The target was an archaeal KH domain-containing protein. Its binding site comprised a β-strand, the adjoining loop and neighbouring strand residues, and a nearby helix.

Target sequence: MKAPICEVCLKTDDILCPADEKKLQEGVISELDVKIARLLYKLLGDADIEFKRAVEAGDLIVIMVGEGDVPLTIGKGGKNIKLLMRELGKRIRVIEGREIKGTDDVKKLATDLFYPASIFGVNVVYKPNGGQYYKVLVLQRDKNKLPEKPEVLENILTQITGKDAKITFI

Starting 65-residue minibinder: MSEAELSLTSESDKILREVLADGEKEGVSAEDIIASFLKALEARPQGYMYVNYKGKKARFELVKQ

This is the structural model for those sequences.
């Protein structure tokens, strides 16, 4: 299993090596990332999967894994995700992590995250000062299909993409 | 006025990024380029325009709060 902490730290409780502790102090990883990495290691062991990152907003945790790793992370009959929800006390969504190079990647991310609601599209908006944000376009008739409150989805997208995200109902 | 913003789809953003990268090579800031497009858009009653750049067509749209 690949994770944002070293194999030794995956196998231990409570203590991080100096390098991983530095990552935590510098905000490269979060306390949530460490907790989830260790929980996933207990569930999956040396399985060929990657845990990339987790983000949290409201009662939702989003776990980002490597390409093709979502089914194994969920487990047969959802057994792994059920245990994660029990241990973390929040609802869990597992999605493929992706490098955000542009608006197409944000659209793919939002498509996964907003399921079962569809998205109309994603626009990038440039401010006069050169700053940017994403506008995620959702049809008014799909508003009630969002799996979370819009504020939660906006917060998750902002954390993952590193730019502000706003939902616009059209 | 300071809240006028430039909105683009994914395909148009790829073209704008190319414009901005080429501008940087010529010593023109991204801020100045964006401000020029916003000024041109503010002069248009429909609030959008098409821009051709190196044979590619982009649609730039003005967003108001």
């Amino acid at each position: 299993m690949k994770a944002p902490i070293c194999e030794v730290c995956l196998k231990t409780d409570d203590i991080l090596c100096p390098a991983d502790e530095k990552k935590l102090q510098e905000g490269v990883i979060s306390e949530l990332d460490v907790k989830i990495a260790r929980l996933l290691y207990k569930l999956l062991g040396d399985a060929d999967i990657e845990f990339k990152r987790a983000v949290e907003a409201g009662d939702l945790i989003v776990i980002m894994v490597g390409e093709g790793d979502v089914p194994l992370t969920i487990g047969k009959g959802g057994k792994n995700i059920k245990l994660l929800m029990r241990e973390l006390g929040k609802r869990i969504r597992v999605i493929e992590g992706r490098e955000i190079k542009g608006t197409d990647d944000v659209k793919k991310l939002a498509t996964d995250l907003f399921y079962p609601a569809s998205i109309f599209g994603v626009n990038v908006v440039y401010k006069p000062n050169g700053g940017q944000y994403y506008k995620v376009l959702v049809l008014q008739r799909d508003k009630n299909k969002l799996p979370e409150k819009p504020e939660v989805l906006e917060n998750i997208l902002t954390q993952i993409t590193g730019k502000d995200a706003k939902i616009t109902f059209i | 006025m300071s809240e006028a913003e430039l909105s683009l789809t994914s395909e148009s953003d790829k073209i704008l990024r190319e414009v901005l990268a080429d501008g940087e090579k010529e010593g023109v800031s991204a801020e100045d380029i964006i401000a020029s497009f916003l000024k041109a858009l503010e002069a248009r009653p429909q609030g959008y325009m098409y821009v051709n750049y190196k044979g590619k067509k982009a649609r730039f749209e003005l967003v108001k709060q």

The binder's first strand paired with the target strand through backbone hydrogen bonds to target Val124 and Tyr126, with two binder helices alongside. All structures and binding effects were computed and would need experimental confirmation. Every swap was made in the binder, on the best design so far, called the parent sequence.

## Trial 1

The swaps were leucine 6 to valine, serine 7 to asparagine, aspartate 13 to leucine and glutamate 31 to glutamine. Leu6 and Asp13 had hydrogen-bonded to target Tyr126, through backbone and side chain respectively, and Ser7 to target Asn123, while Glu31 touched target Asn129. This variant was predicted to bind far worse, with no reliable placement. Leucine's side chain cannot hydrogen-bond, which may have contributed.

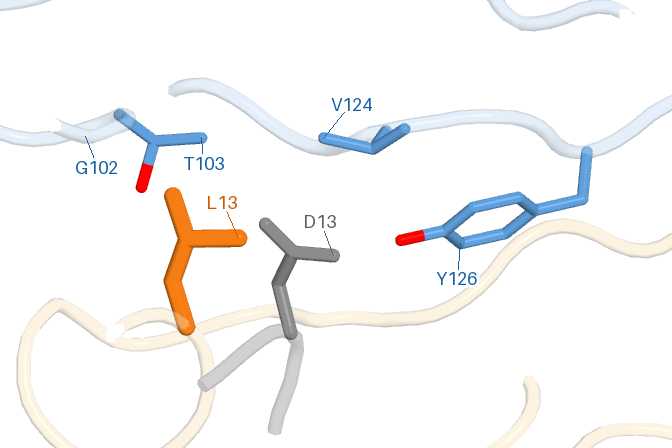
Aspartate 13 to leucine near target Thr103, Val124 and Tyr126, with the old side chain gray, the new one orange and target residues blue. In every panel, a dashed line is a polar contact in that particular model; only those that persist from model to model count as bonds in the text.

## Trial 2

Glutamate 31 to valine and leucine 38 to tryptophan altered the second helix where it met target Asn129 and Pro128, respectively. The modelled grip became far looser, and the docking was uncertain. The bulky indole may have crowded the target loop, or valine may have suited its polar neighbour poorly.

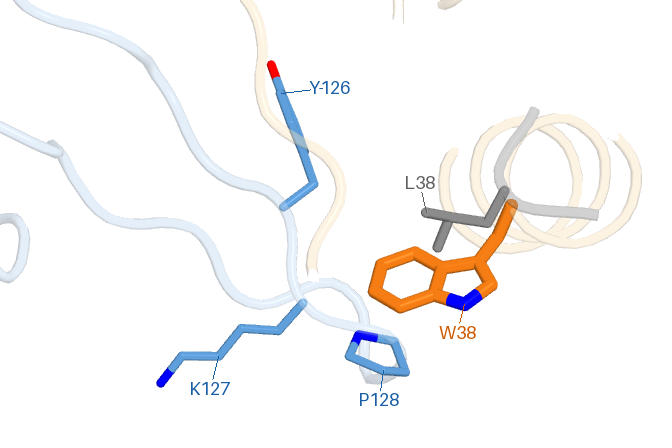
Leucine 38 to tryptophan beside target Tyr126, Lys127 and Pro128.

## Trial 3

Serine 2 to aspartate was combined with aspartate 13 to serine. Ser2 had grazed target Pro128, whereas Asp13, in the first helix, lay against target Val124 and Tyr126. The predicted interaction suffered greatly, and no dependable complex emerged. Shortening the more engaged residue, Asp13, seemed the likelier cause.

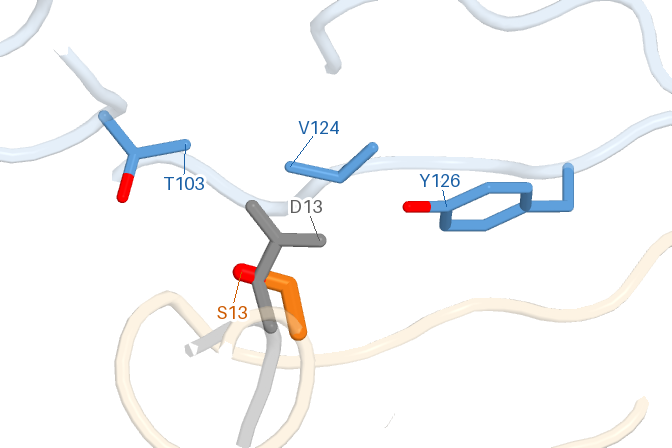
Aspartate 13 to serine near target Thr103, Val124 and Tyr126.

## Trial 4

The binder was changed by glutamate 5 to isoleucine and serine 10 to tyrosine. Glu5 had rested against target Val125, Lys127 and Tyr133, hydrogen-bonding to the last. Ser10 had touched target Thr103 and hydrogen-bonded to target Asp104. Severe impairment was predicted, without a trustworthy binding mode. Isoleucine could not retain the bond to Tyr133, and tyrosine may have been too large beside the target helix.

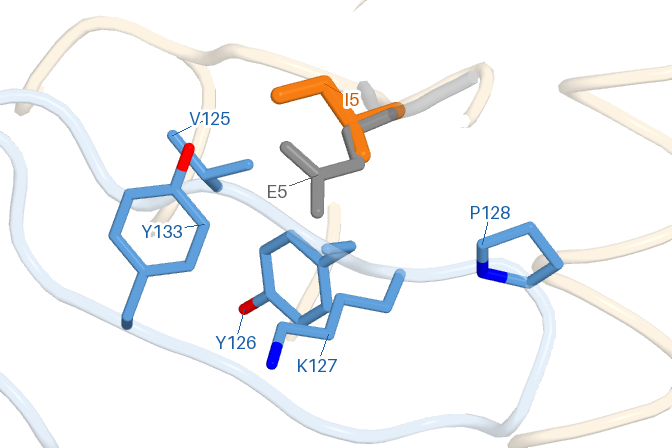
Glutamate 5 to isoleucine near target Val125, Lys127 and Tyr133.

## Trial 5

Serine 10 to histidine replaced the hydroxyl bonded to target Asp104, and arginine 17 to alanine removed a positive charge near target Lys163. The pair was classed as strongly reducing predicted affinity, and the binder's position was unresolved. Any relief of charge repulsion was apparently outweighed, perhaps by a poor fit of the histidine ring.

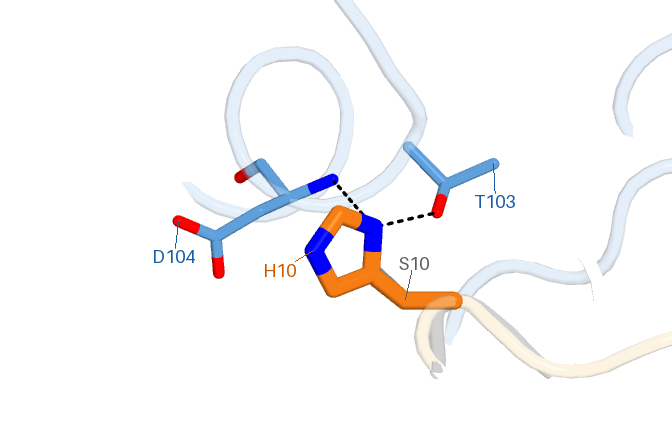
Serine 10 to histidine beside target Thr103 and Asp104.

## Trial 6

Glutamate 5 to glutamine and leucine 38 to isoleucine altered residues contacting target Tyr133 and Pro128, respectively. The computed verdict was neutral, and the parent sequence was kept. Gln5 preserved the contacts with target Val125, Lys127 and Tyr133, including the hydrogen bond. Ile38 still met Pro128, now joined by binder Glu3. Shape and hydrogen bonding therefore seemed more important than charge at position 5.

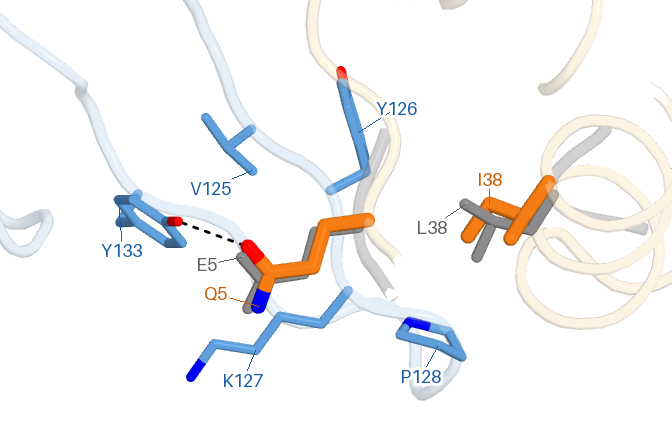
Glutamate 5 to glutamine and leucine 38 to isoleucine near target Val125, Lys127, Pro128 and Tyr133.

## Trial 7

The swaps were aspartate 13 to isoleucine, lysine 14 to glutamate, leucine 41 to lysine and leucine 62 to tyrosine. Asp13 had bonded to target Tyr126 and Lys14 had formed a salt bridge with target Asp104; neither leucine contacted the target consistently. Predicted binding was far worse, with no credible docking. Losing the hydrogen bond and reversing the charge facing Asp104 were plausible causes, although effects on the fold remained possible.

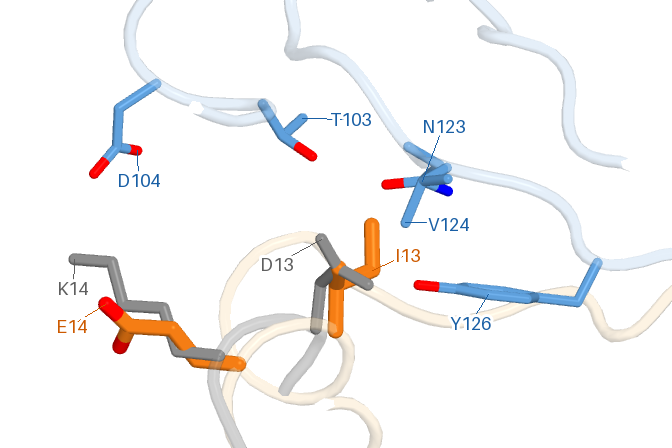
Aspartate 13 to isoleucine and lysine 14 to glutamate, laid onto the earlier design's pose near target Asp104, Val124 and Tyr126.

## Trial 8

Leucine 8 to phenylalanine and serine 10 to methionine enlarged two interface residues. Leu8 had paired with the backbone of target Val124 and leaned on target Tyr126, while Ser10 bonded to target Asp104. The binder was expected to hold far more loosely and could not be placed reliably. The added bulk may have obstructed close approach of the strands.

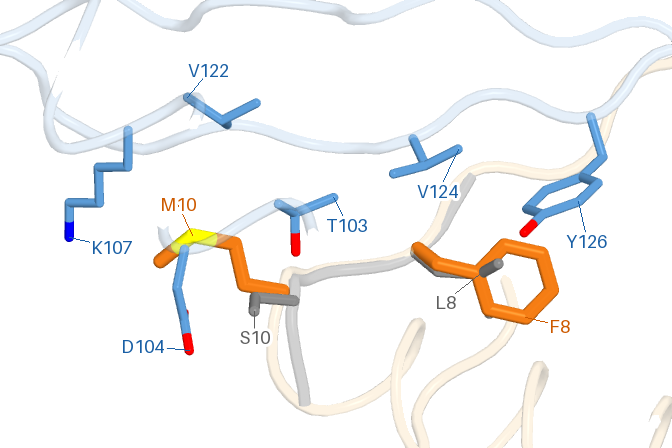
Leucine 8 to phenylalanine and serine 10 to methionine near target Thr103, Asp104, Val124 and Tyr126.

## Trial 9

Leucine 6 to glutamine and glutamate 31 to arginine replaced a backbone partner of target Tyr126 and a neighbour of target Asn129. The modelled interaction suffered badly. Gln6 kept the backbone bond and binder Val63 reached target Val125, but Arg31 only brushed Asn129. That weakened contact, or a polar side chain near the Tyr126 ring, may have been responsible.

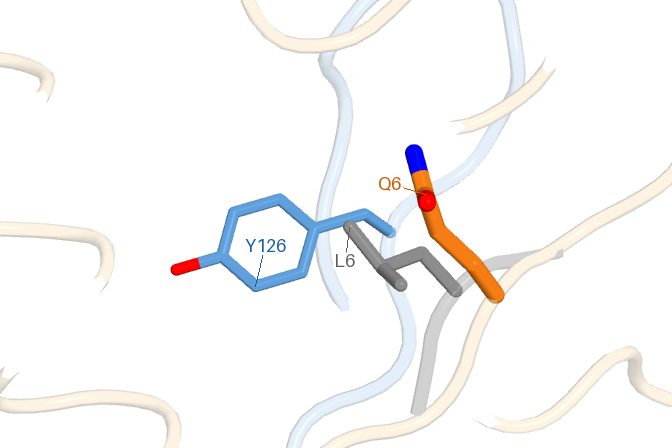
Leucine 6 to glutamine beside target Tyr126.

## Trial 10

Serine 10 to glutamate accompanied aspartate 13 to serine, at positions that had bonded to target Asp104 and Tyr126. A large impairment of predicted binding followed. Glu10 bonded to target Thr103 instead, and binder Lys14 lost its salt bridge to Asp104. Ser13 still touched target Val124 and hydrogen-bonded to Tyr126, but no longer lay against its ring. An acid beside Asp104 was probably unfavorable, and the Tyr126 bond alone appeared insufficient.

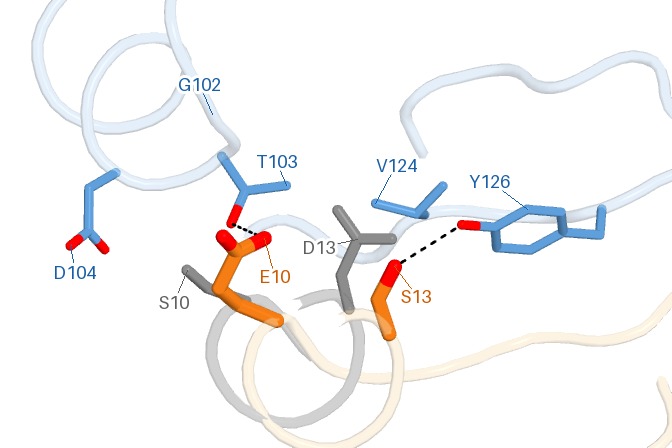
Serine 10 to glutamate and aspartate 13 to serine near target Thr103, Asp104, Val124 and Tyr126.

## Trial 11

Leucine 6 to isoleucine altered the residue paired with target Tyr126, and arginine 17 to methionine removed the charge near target Lys163. The combination was classed as neutral for predicted affinity and was not retained. Ile6 maintained the backbone bond, and Met17 lightly touched Tyr126. The repulsion apparently mattered little, which pointed toward histidine as the problem in trial 5.

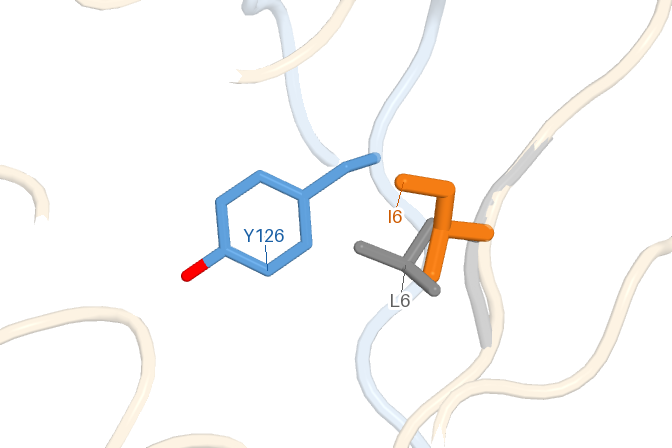
Leucine 6 to isoleucine beside target Tyr126.

## Trial 12

The swaps were leucine 6 to tyrosine, serine 7 to asparagine, leucine 8 to threonine and isoleucine 34 to asparagine. Leu6 and Leu8 had formed the strand pairing, Ser7 had bonded to target Asn123, and Leu8 and Ile34 had flanked target Tyr126. The computed result was a heavy loss, with no settled binding mode. More polar surroundings may have suited the Tyr126 ring poorly or destabilized the binder.

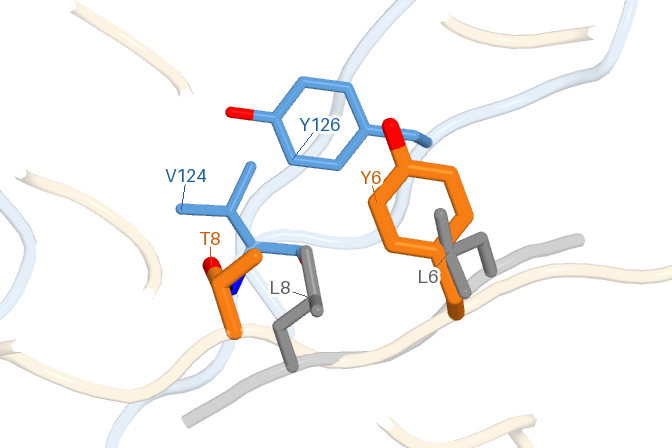
Leucine 8 to threonine and leucine 6 to tyrosine near target Val124 and Tyr126.

## Trial 13

Serine 7 to glutamate was paired with leucine 8 to alanine. Ser7 had bonded to target Asn123, and Leu8 had contacted target Val124 and Tyr126. This variant was predicted to bind far better and became the parent sequence.

Glu7 kept the Asn123 bond, lay along target Asn123, Val125 and Lys135, and formed a salt bridge with Lys135. Ala8 retained the backbone bond to Val124 but lost the Tyr126 contact. Binder Leu6 now rested against that ring, and binder Val63 against Val125. The longer acidic side chain plausibly supplied reach and complementary charge, while alanine may have let the strand settle; neither swap was tested alone.

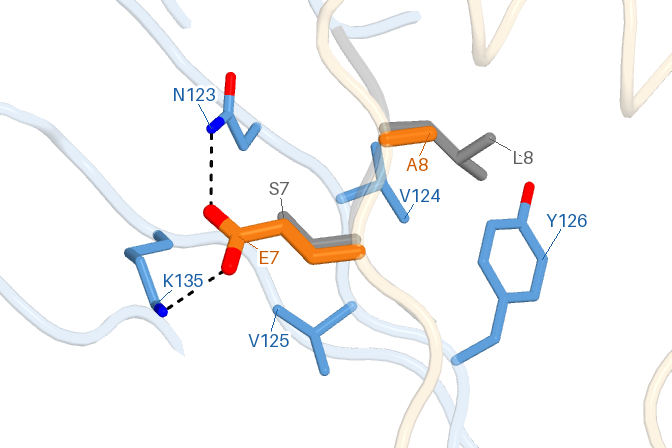
Serine 7 to glutamate and leucine 8 to alanine near target Asn123, Val124, Val125, Tyr126 and Lys135.

## Trial 14

The swaps were glutamate 7 to asparagine, alanine 8 to leucine, threonine 9 to serine and alanine 30 to proline. Glu7 had bridged to target Lys135, Ala8 had paired with target Val124, Thr9 had skimmed target Val122 and Asn123, and Ala30 had no lasting contact. The modelled grip was looser than that of the parent sequence.

Asn7 kept the Asn123 bond but lost the salt bridge and the other side-chain contacts. Leu8 regained target Tyr126, and binder Glu11 no longer lay near the like-charged target Asp104. Neither apparently compensated, consistent with a role for Glu7, although the proline could also have contributed.

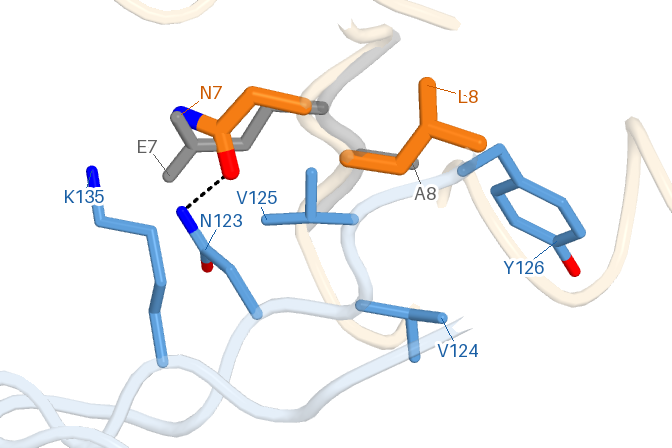
Glutamate 7 to asparagine and alanine 8 to leucine near target Asn123, Val124, Tyr126 and Lys135.

## Trial 15

Alanine 35 to serine and phenylalanine 60 to leucine changed second-helix and third-strand residues that lacked persistent target contacts. The predicted interaction was essentially unaffected, and the parent sequence stood. Ser35 just reached target Pro128 and Leu60 stayed clear, so both probably remained peripheral.

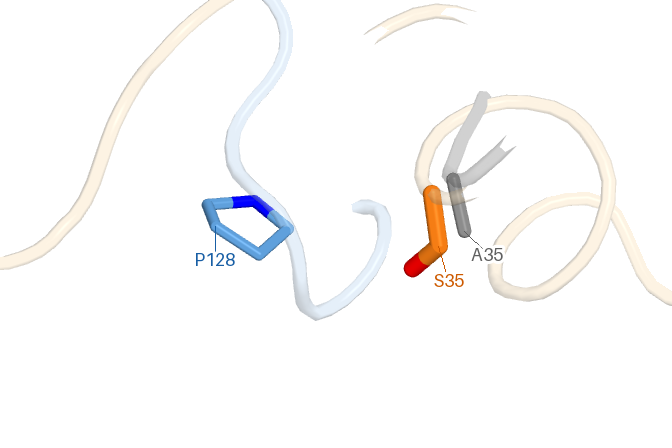
Alanine 35 to serine near target Pro128.

## Trial 16

The swaps were glutamate 5 to alanine, aspartate 13 to alanine, leucine 20 to serine and leucine 38 to tyrosine. Glu5 and Asp13 had bonded to target Tyr133 and Tyr126, Leu20 had grazed Tyr126, and Leu38 had touched target Pro128. The computed effect on binding was severe impairment.

Both alanines lost their hydrogen bonds, and Ser20 lost contact. Binder Arg17 gave up a bond to target Gln132, and binder Glu31 left target Asn129. Tyr38 bonded to the Tyr126 backbone and touched target Lys127 and Pro128, but this apparently could not offset the losses.

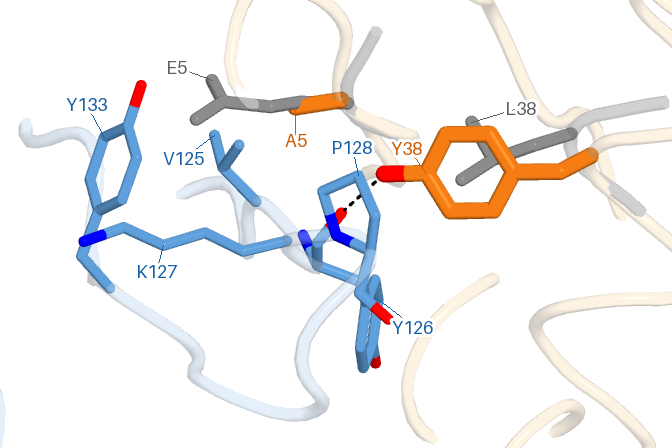
Glutamate 5 to alanine and leucine 38 to tyrosine near target Tyr126, Lys127, Pro128 and Tyr133.

## Trial 17

The swaps were glutamate 5 to lysine, glutamate 7 to glutamine, lysine 14 to glutamine and isoleucine 34 to alanine. The original residues had engaged target Tyr133, Lys135, Asp104 and Tyr126, respectively. The set sharply reduced predicted affinity and left the docking uncertain. Removing both salt bridges, placing lysine near target Lys127 and trimming a hydrophobic contact could each have contributed.

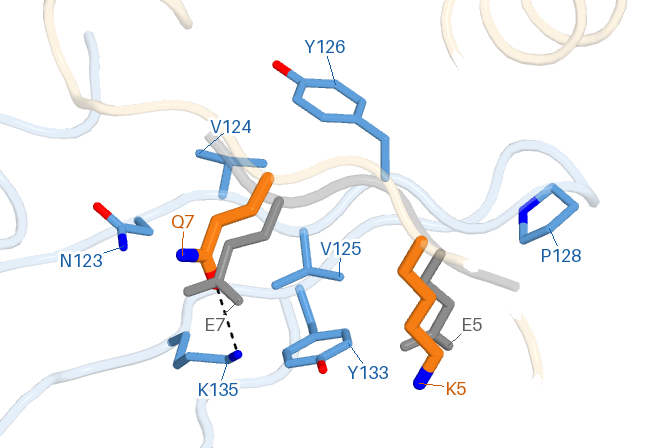
Glutamate 7 to glutamine and glutamate 5 to lysine near target Asn123, Val125, Tyr133 and Lys135.

## Trial 18

The swaps were methionine 1 to asparagine, alanine 4 to valine, threonine 9 to asparagine and leucine 20 to isoleucine. Met1 had no stable contact, while the others lightly touched target Pro128, Val122 and Asn123, and Tyr126, in that order. The computed verdict was a gain, and all four were retained. The light contacts persisted and binder Val63 left target Val125, so the contacts did not explain the improvement.

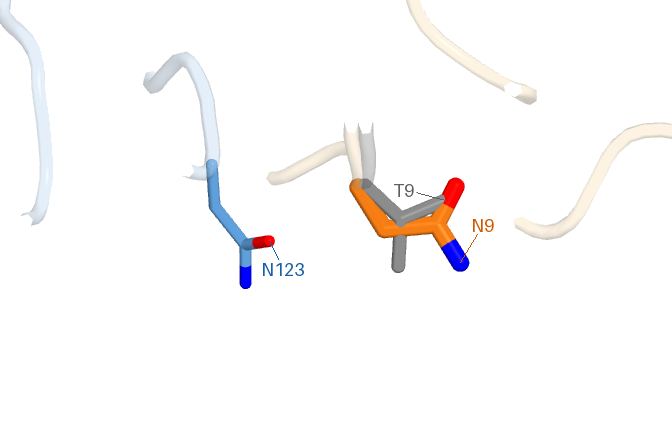
Threonine 9 to asparagine beside target Asn123.

## The best design and the target's preferences

The best design combined the swaps of trials 13 and 18. It had a confidently modelled interface and was predicted to bind far better than the starting design.

Final sequence: NSEVELEANSESDKILREVIADGEKEGVSAEDIIASFLKALEARPQGYMYVNYKGKKARFELVKQ

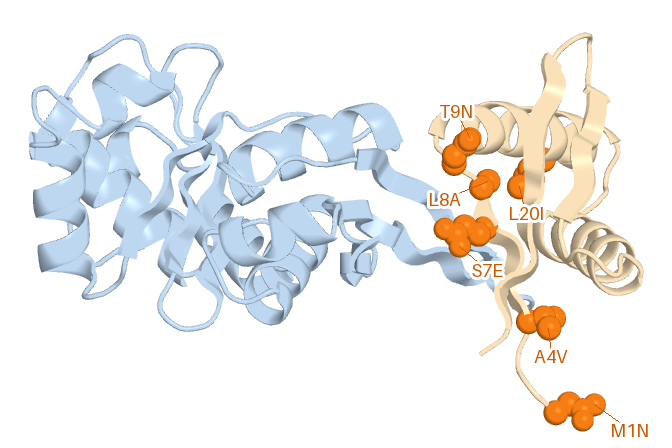
The final complex, with the target pale blue, the binder pale orange and side chains differing from the start as orange spheres.

The predictions favored a binder strand paired with target Val124 and Tyr126 through positions 8 and 6. The largest gain came with glutamate at 7, reaching target Asn123 and Lys135, together with a small alanine at 8. Position 5 accepted glutamate or glutamine for bonding to target Tyr133. Target Tyr126 was best surrounded by binder Asp13 and aliphatic side chains at 6, 16 and 34. Binder Ser10 and Lys14 complemented the helix bearing target Thr103 and Asp104, while binder Glu31 and leucine or isoleucine at 38 met target Asn129 and Pro128.

The predictions disfavored larger residues at 10, aromatics at 38, polar residues at 6 or 34, loss of either salt bridge, and every replacement tried for Asp13 or Glu31. Because swaps were always made in groups, these preferences remained inferences from combined changes.